User: What surface does this nanobody cover on its target, a cyclophilin-like domain-containing protein from Bacillota?

Target: MKYYINDTLVPVIWEDNASTRSLMEDVSEGDMVISMSRYGGNEQVGSLRKQYRSNDKQMTTHNGDIVLYNSNNLVVFYGSNSWAYTKLGKIDLPEQEVTDLLSNEDVIITIKK

Starting nanobody: QVQLQESGGGLVQAGGSLRLSCAASGSILSTKDMGWYRQAPGKEREFVAGIARGGITIYADSVKGRFTISRDNAKNTVYLQMNSLKPEDTAVYYCAVAEDSWSLPSLEKPDAYDYWGQGTQVTVSS

This is the structural model for those sequences.
Amino acid sequence: MKYYINDTLVPVIWEDNASTRSLMEDVSEGDMVISMSRYGGNEQVGSLRKQYRSNDKQMTTHNGDIVLYNSNNLVVFYGSNSWAYTKLGKIDLPEQEVTDLLSNEDVIITIKK
Amino acid sequence: QVQLQESGGGLVQAGGSLRLSCAASGSILSTKDMGWYRQAPGKEREFVAGIARGGITIYADSVKGRFTISRDNAKNTVYLQMNSLKPEDTAVYYCAVAEDSWSLPSLEKPDAYDYWGQGTQVTVSS
């Protein structure tokens, strides 16, 4: 799956779990475009079109972590929080570059096959 | 001074519906995080639903698919639509507002909220 922050393709290391497989199925039928909002100075959050199967596990997030929260919210971090999330993947870029892409404005995430 | 007033509680048969309202004065709710909490006798206050600024909604597992939180910015009011009510939903329901946002999960933490309403009783008979 290709992951765009606005118009920038970024490398992502995806997890292989029930959630990411379901996401891949939906993306195979059409691009997923999510309007995100900065929240709390640590994360971008956006609603998904449906509830996805989740398996939440306690974790501490870091810049670039991509998670599912409350089964229907896509969250990507440029900071840290400790909570039970379903991990979807991680942006494979240096932490400062992740912060630069995510902290300056509300972004649009596009996920393509 | 921020004041929150819940309304819409009452007695309803299991399987029925109620709509709770939380009207605010002294604060503009569209710029804040809001939560609904409930407390049954002898239990701790528990998270029910939250609405973040920007419109993101979150729900406790026990109410997903049955309850819907929404906001009417023109009326400065947050609603909780409760469908398919069960006796286990019997509680005093409180709305709360947080002046600051830290993380999306903070809506599930009572200590993140600065102002609380006085509560409205919901009783679901079997």

Reply: It covers strands and adjoining loops rich in aromatic side chains. Numbered sequentially along each chain, the target's Tyr39 meets all three CDRs, its Val45, Tyr69 and Asn70 meet CDR2, and its Tyr69, Trp83 and Tyr85 meet CDR3. The structures are computed, so every binding effect is a prediction, not a measurement.

User: Call the best design so far the parent. What does Y59Q in CDR2 do?

Reply: Predicted affinity holds steady, and the parent stays. Both residues hydrogen-bond to target Asn70 through their backbone, which probably makes the side chain unimportant.

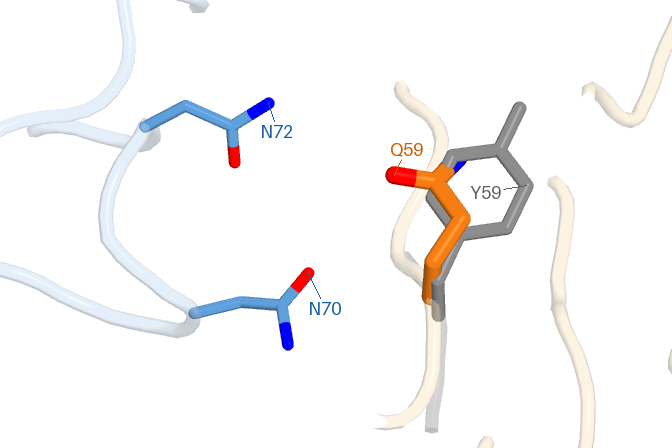
Y59Q near target Asn70 and Asn72, with the old side chain gray, the new one orange and target residues blue. In every panel, a dashed line is a polar contact in that particular model; the text goes by what most predictions agree on, which may be fewer bonds.

User: And R53E, also in CDR2?

Reply: It is expected to hurt and is dropped. Arg53 has no consistent target contact here, and the mutant cannot be placed reliably, so contacts do not explain the cost of reversing the charge.

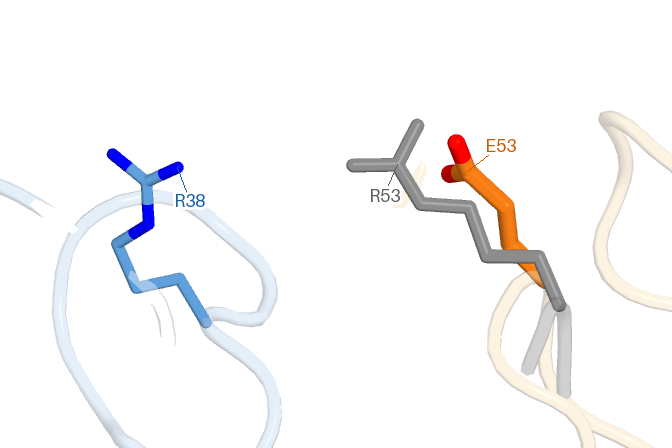
R53E near target Arg38.

User: What about I58N in the same loop?

Reply: Predicted affinity falls, so Ile58 stays. It rests against target Tyr69 and Asn70, and a polar amide may suit the aromatic ring less well, though this mutant's placement is uncertain.

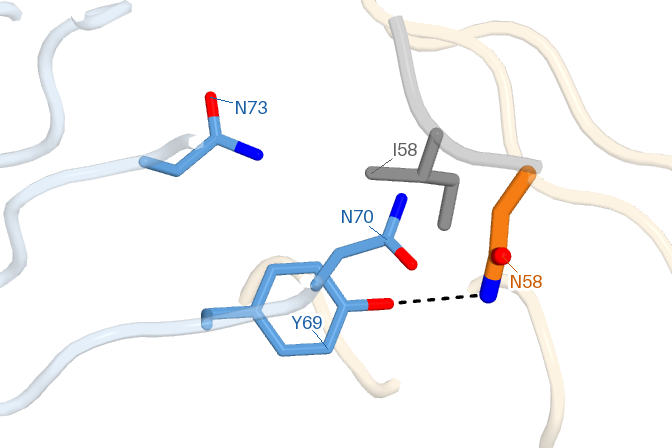
I58N with target Tyr69, Asn70 and Asn73.

User: How do S101L and W102K fare together in CDR3?

Reply: This mutant is predicted to bind more tightly and becomes the parent. Leu101 keeps serine's contact with target Tyr39 and offers more nonpolar surface, while Lys102, like the tryptophan, only grazes the target. Binder Thr57 gains a backbone hydrogen bond to target Asn72, and binder Leu104 leaves Tyr39. Neither substitution can be credited alone.

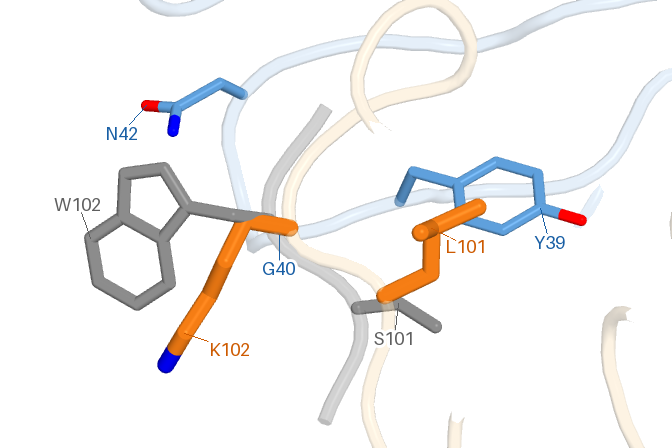
S101L and W102K with target Tyr39, Gly40 and Asn42.

User: What happens with R53W?

Reply: It is predicted to diminish binding and is not kept. In this parent, Arg53 lies against target Tyr39 and hydrogen-bonds to the backbone of target Arg38. Tryptophan keeps only the Tyr39 contact, and binder Thr57 loses its bond too. Those losses may outweigh binder Ala52 regaining Tyr39.

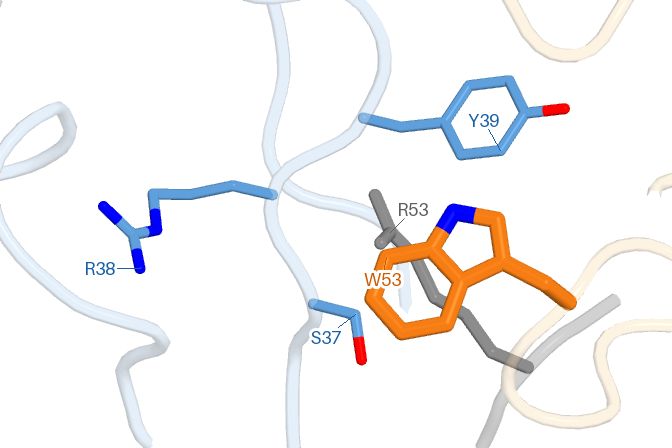
R53W with target Ser37, Arg38 and Tyr39.

User: And K109Y in CDR3?

Reply: The mutant is predicted to bind more weakly, so Lys109 remains. Both side chains lean on target Trp83, and the contacts give no reason for the difference.

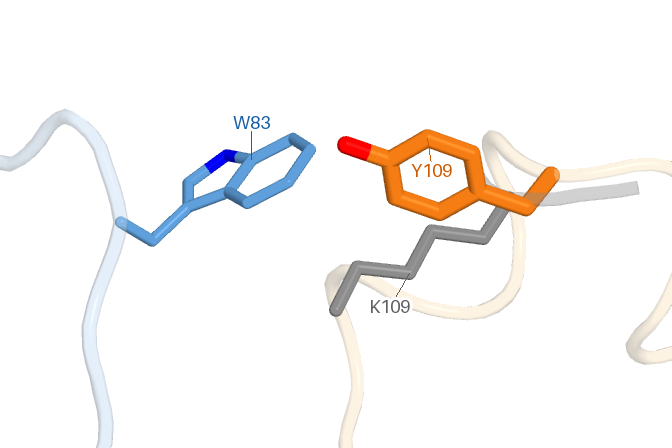
K109Y beside target Trp83.

User: What does I58F do?

Reply: Predicted affinity falls sharply, and the parent stands. No dependable binding arrangement emerges. The rigid ring may be too bulky for isoleucine's place against target Tyr69 and Asn70.

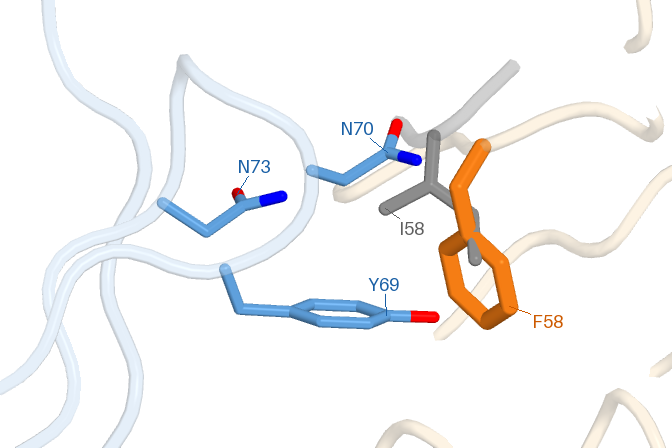
I58F with target Tyr69, Asn70 and Asn73.

User: How about R53N in CDR2 with P105M in CDR3?

Reply: The pair is expected to hurt and is discarded. Asn53 trades arginine's contacts for a backbone hydrogen bond to target Tyr39. Pro105 nestles among target Tyr69, Trp83 and Tyr85, whereas flexible methionine misses Tyr85. Binder Ile56 also loses target Gly46, and binder Thr57 its bond. Either substitution could be responsible.

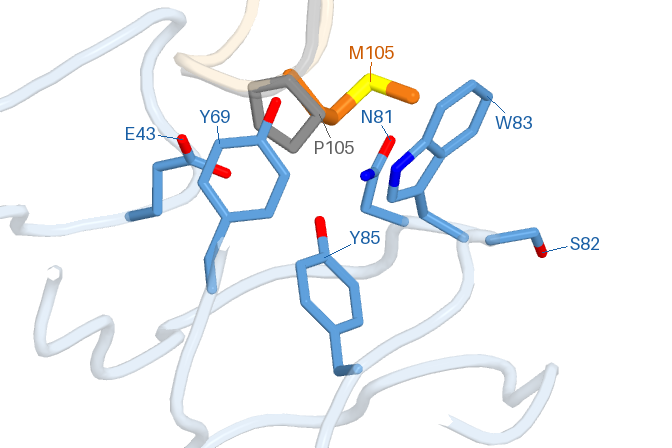
P105M with target residues including Tyr69, Trp83 and Tyr85.

User: And I58T?

Reply: It is predicted to diminish binding greatly, so isoleucine stays. Threonine still touches target Tyr69 and even hydrogen-bonds to target Asn70. Perhaps that bond cannot repay the cost of removing water from a hydroxyl at a site suited to hydrocarbon.

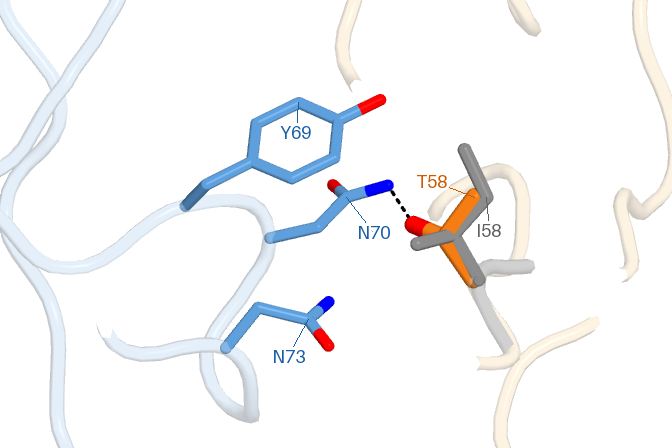
I58T with target Tyr69, Asn70 and Asn73.

User: What about T57R in CDR2 with L104G in CDR3?

Reply: Predicted affinity falls, and neither is kept. The nanobody sits differently, with Arg57 just brushing target Gln58 in place of threonine's backbone bond to target Asn72. Leu104 contacts target Val45, Tyr69 and Asn73, and its backbone bonds to target Glu43, whereas glycine only skims the area around target Tyr69 and Trp83. Losing a hydrophobic anchor is a plausible cause, but the two effects cannot be separated.

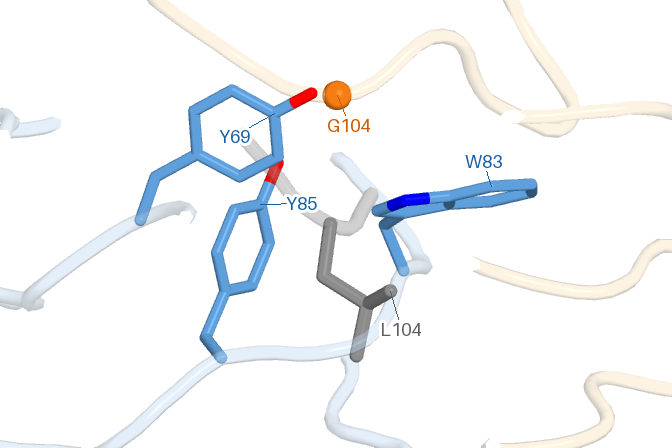
L104G with target Tyr69, Trp83 and Tyr85, the old binder overlaid on the new pose.

User: How does I58V fare?

Reply: It is predicted to boost binding and is carried forward. Valine touches the same target residues, Tyr69 and Asn70, so contacts alone do not explain the gain. It resembles threonine in shape but lacks the hydroxyl. Together with the asparagine and phenylalanine results, this suggests a snug site that prefers a small nonpolar side chain.

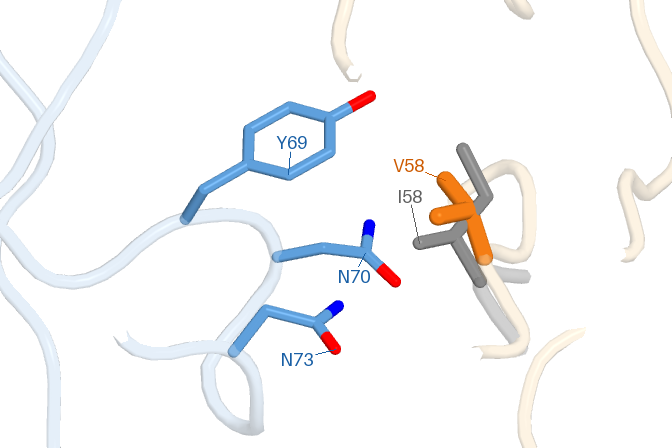
I58V with target Tyr69, Asn70 and Asn73.

User: And K109L?

Reply: Predicted affinity is about the same, so the parent keeps lysine. Leucine also lies against target Trp83, suggesting that lysine's hydrocarbon stretch matters more than its charge.

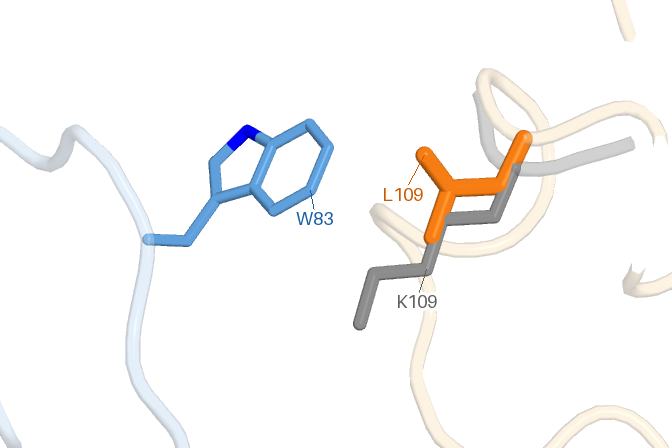
K109L beside target Trp83.

User: What does R53Y do?

Reply: This mutant is predicted to bind more weakly and is set aside. Arg53 now touches target Ser37 and Tyr39 and hydrogen-bonds to the latter, which tyrosine scarcely reaches. Binder Ala52, Lys64 and Leu104 gain contacts, while binder Thr57 loses a backbone bond, here to target Asn73. Arginine's flexible reach or positive charge may be what its replacements lack.

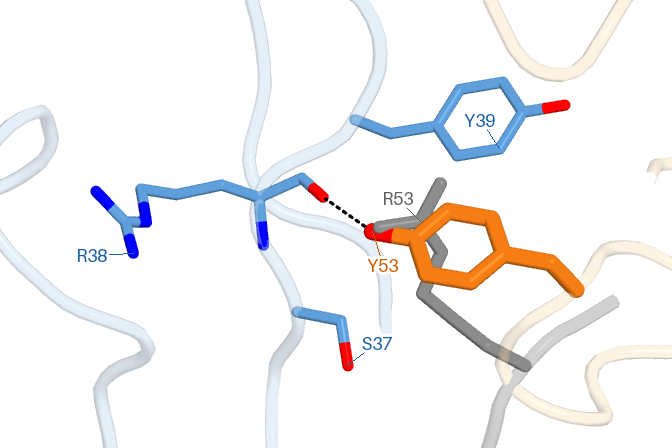
R53Y with target Ser37, Arg38 and Tyr39.

User: What about G54V, next door in CDR2?

Reply: Predicted affinity rises, making this the parent. Glycine has no lasting contact, whereas valine settles against target Ser37 and Tyr39, probably burying more nonpolar surface. Binder Ala52 and Leu104 also meet Tyr39, and framework Lys64 bonds to the backbone of target Asn70. The gain comes although binder Arg53 and Thr57 lose their hydrogen bonds and Leu104 leaves target Asn73.

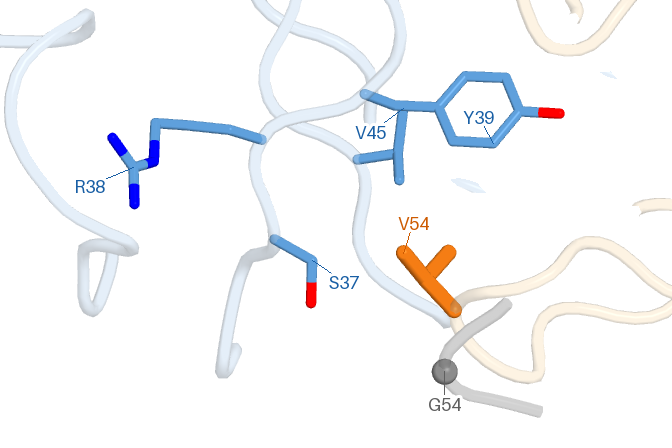
G54V with target Ser37, Arg38, Tyr39 and Val45, the old binder overlaid on the new pose.

User: How does K109L fare on this parent?

Reply: Again it is expected neither to help nor to hurt, and lysine stays. The contact with target Trp83 persists with either aliphatic chain.

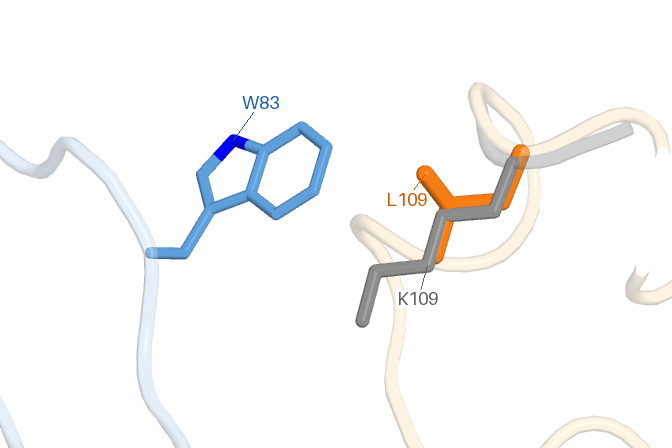
K109L beside target Trp83.

User: And A52I in CDR2?

Reply: The substitution is predicted to diminish binding and is dropped. Isoleucine keeps alanine's contact with target Tyr39, but binder Val54 and Leu104 lose theirs, with Leu104 picking up target Asn73. The larger side chain seems to crowd its neighbors off the ring.

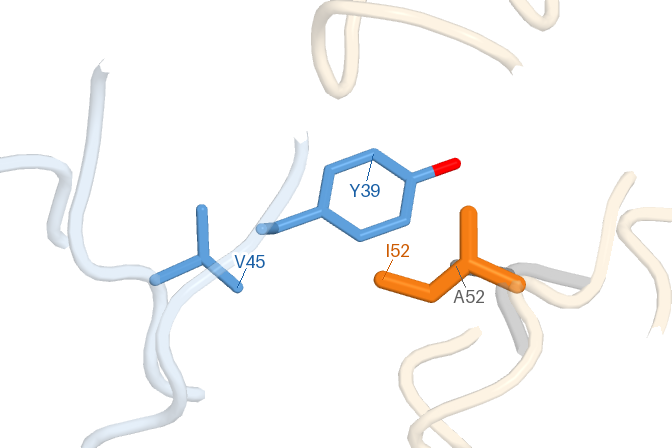
A52I with target Tyr39 and Val45.

User: What happens with Y59S?

Reply: Predicted affinity is essentially unchanged, and the parent stays. The backbone bond to target Asn70 survives, as it does with glutamine. New contacts from binder Thr57 to target Asn73, and from binder Lys64 to target Gln51 and Asn70, bring no clear benefit.

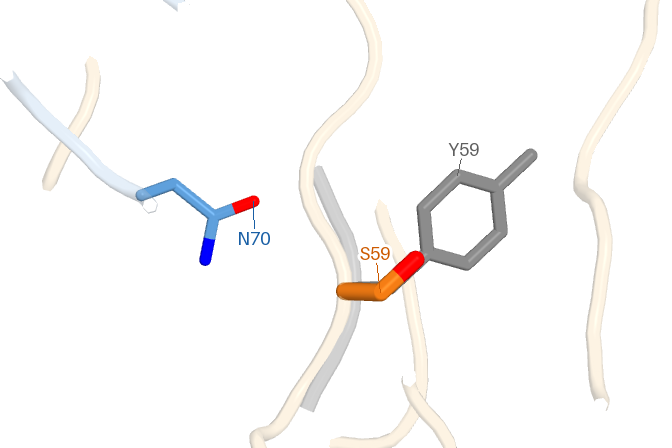
Y59S near target Asn70.

User: And D33E in CDR1?

Reply: It is expected to hurt, so Asp33 remains. Both acids touch and hydrogen-bond to target Tyr39, leaving the loss unexplained by contacts. Glutamate's extra methylene may make that bond harder to hold in position.

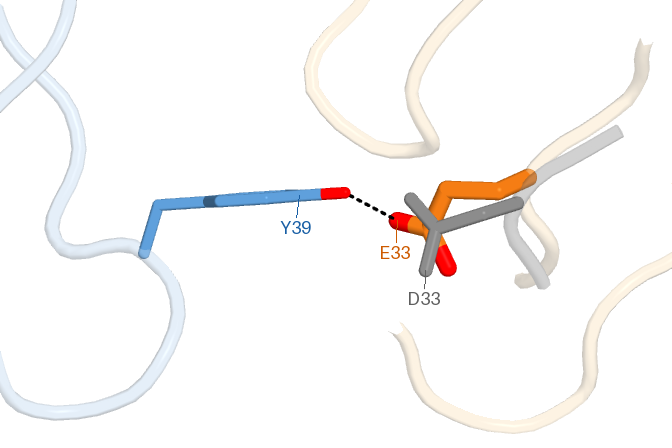
D33E beside target Tyr39.

User: Which design is best overall?

Reply: The one carrying G54V, I58V, S101L and W102K. It is predicted to bind far more tightly than the starting nanobody, and its interface is modeled with confidence.

Final nanobody: QVQLQESGGGLVQAGGSLRLSCAASGSILSTKDMGWYRQAPGKEREFVAGIARVGITVYADSVKGRFTISRDNAKNTVYLQMNSLKPEDTAVYYCAVAEDLKSLPSLEKPDAYDYWGQGTQVTVSS

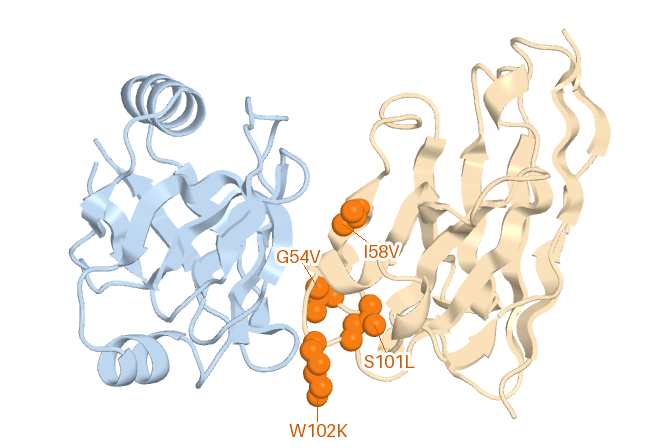
The final complex, with the target pale blue, the binder pale orange and side chains that differ from the start as orange spheres.

User: What does this target want from a binder?

Reply: The predictions favor closely fitted aliphatic side chains against its aromatic rings. Around target Tyr39, that means a small Ala52, a nonpolar Val54 and Leu104, supported by a short acid at Asp33 and arginine at binder position 53. Leu101 and Lys102 have support only as a pair.

Against target Tyr69 and Asn70, they favor compact, nonpolar Val58, with binder Ile56 covering target Val45 nearby. Binder position 59 contributes its backbone and tolerates different side chains. Around target Tyr69 and Trp83, the models retain binder Pro105 and the hydrogen-bonding Glu108, while lysine or leucine at position 109 serves against Trp83.

The predictions argue against polar or bulky residues at binder position 58, larger ones at 33 and 52, tyrosine at 109, and replacing Arg53. They also suggest keeping Leu104 and Pro105, though that evidence comes only from paired substitutions.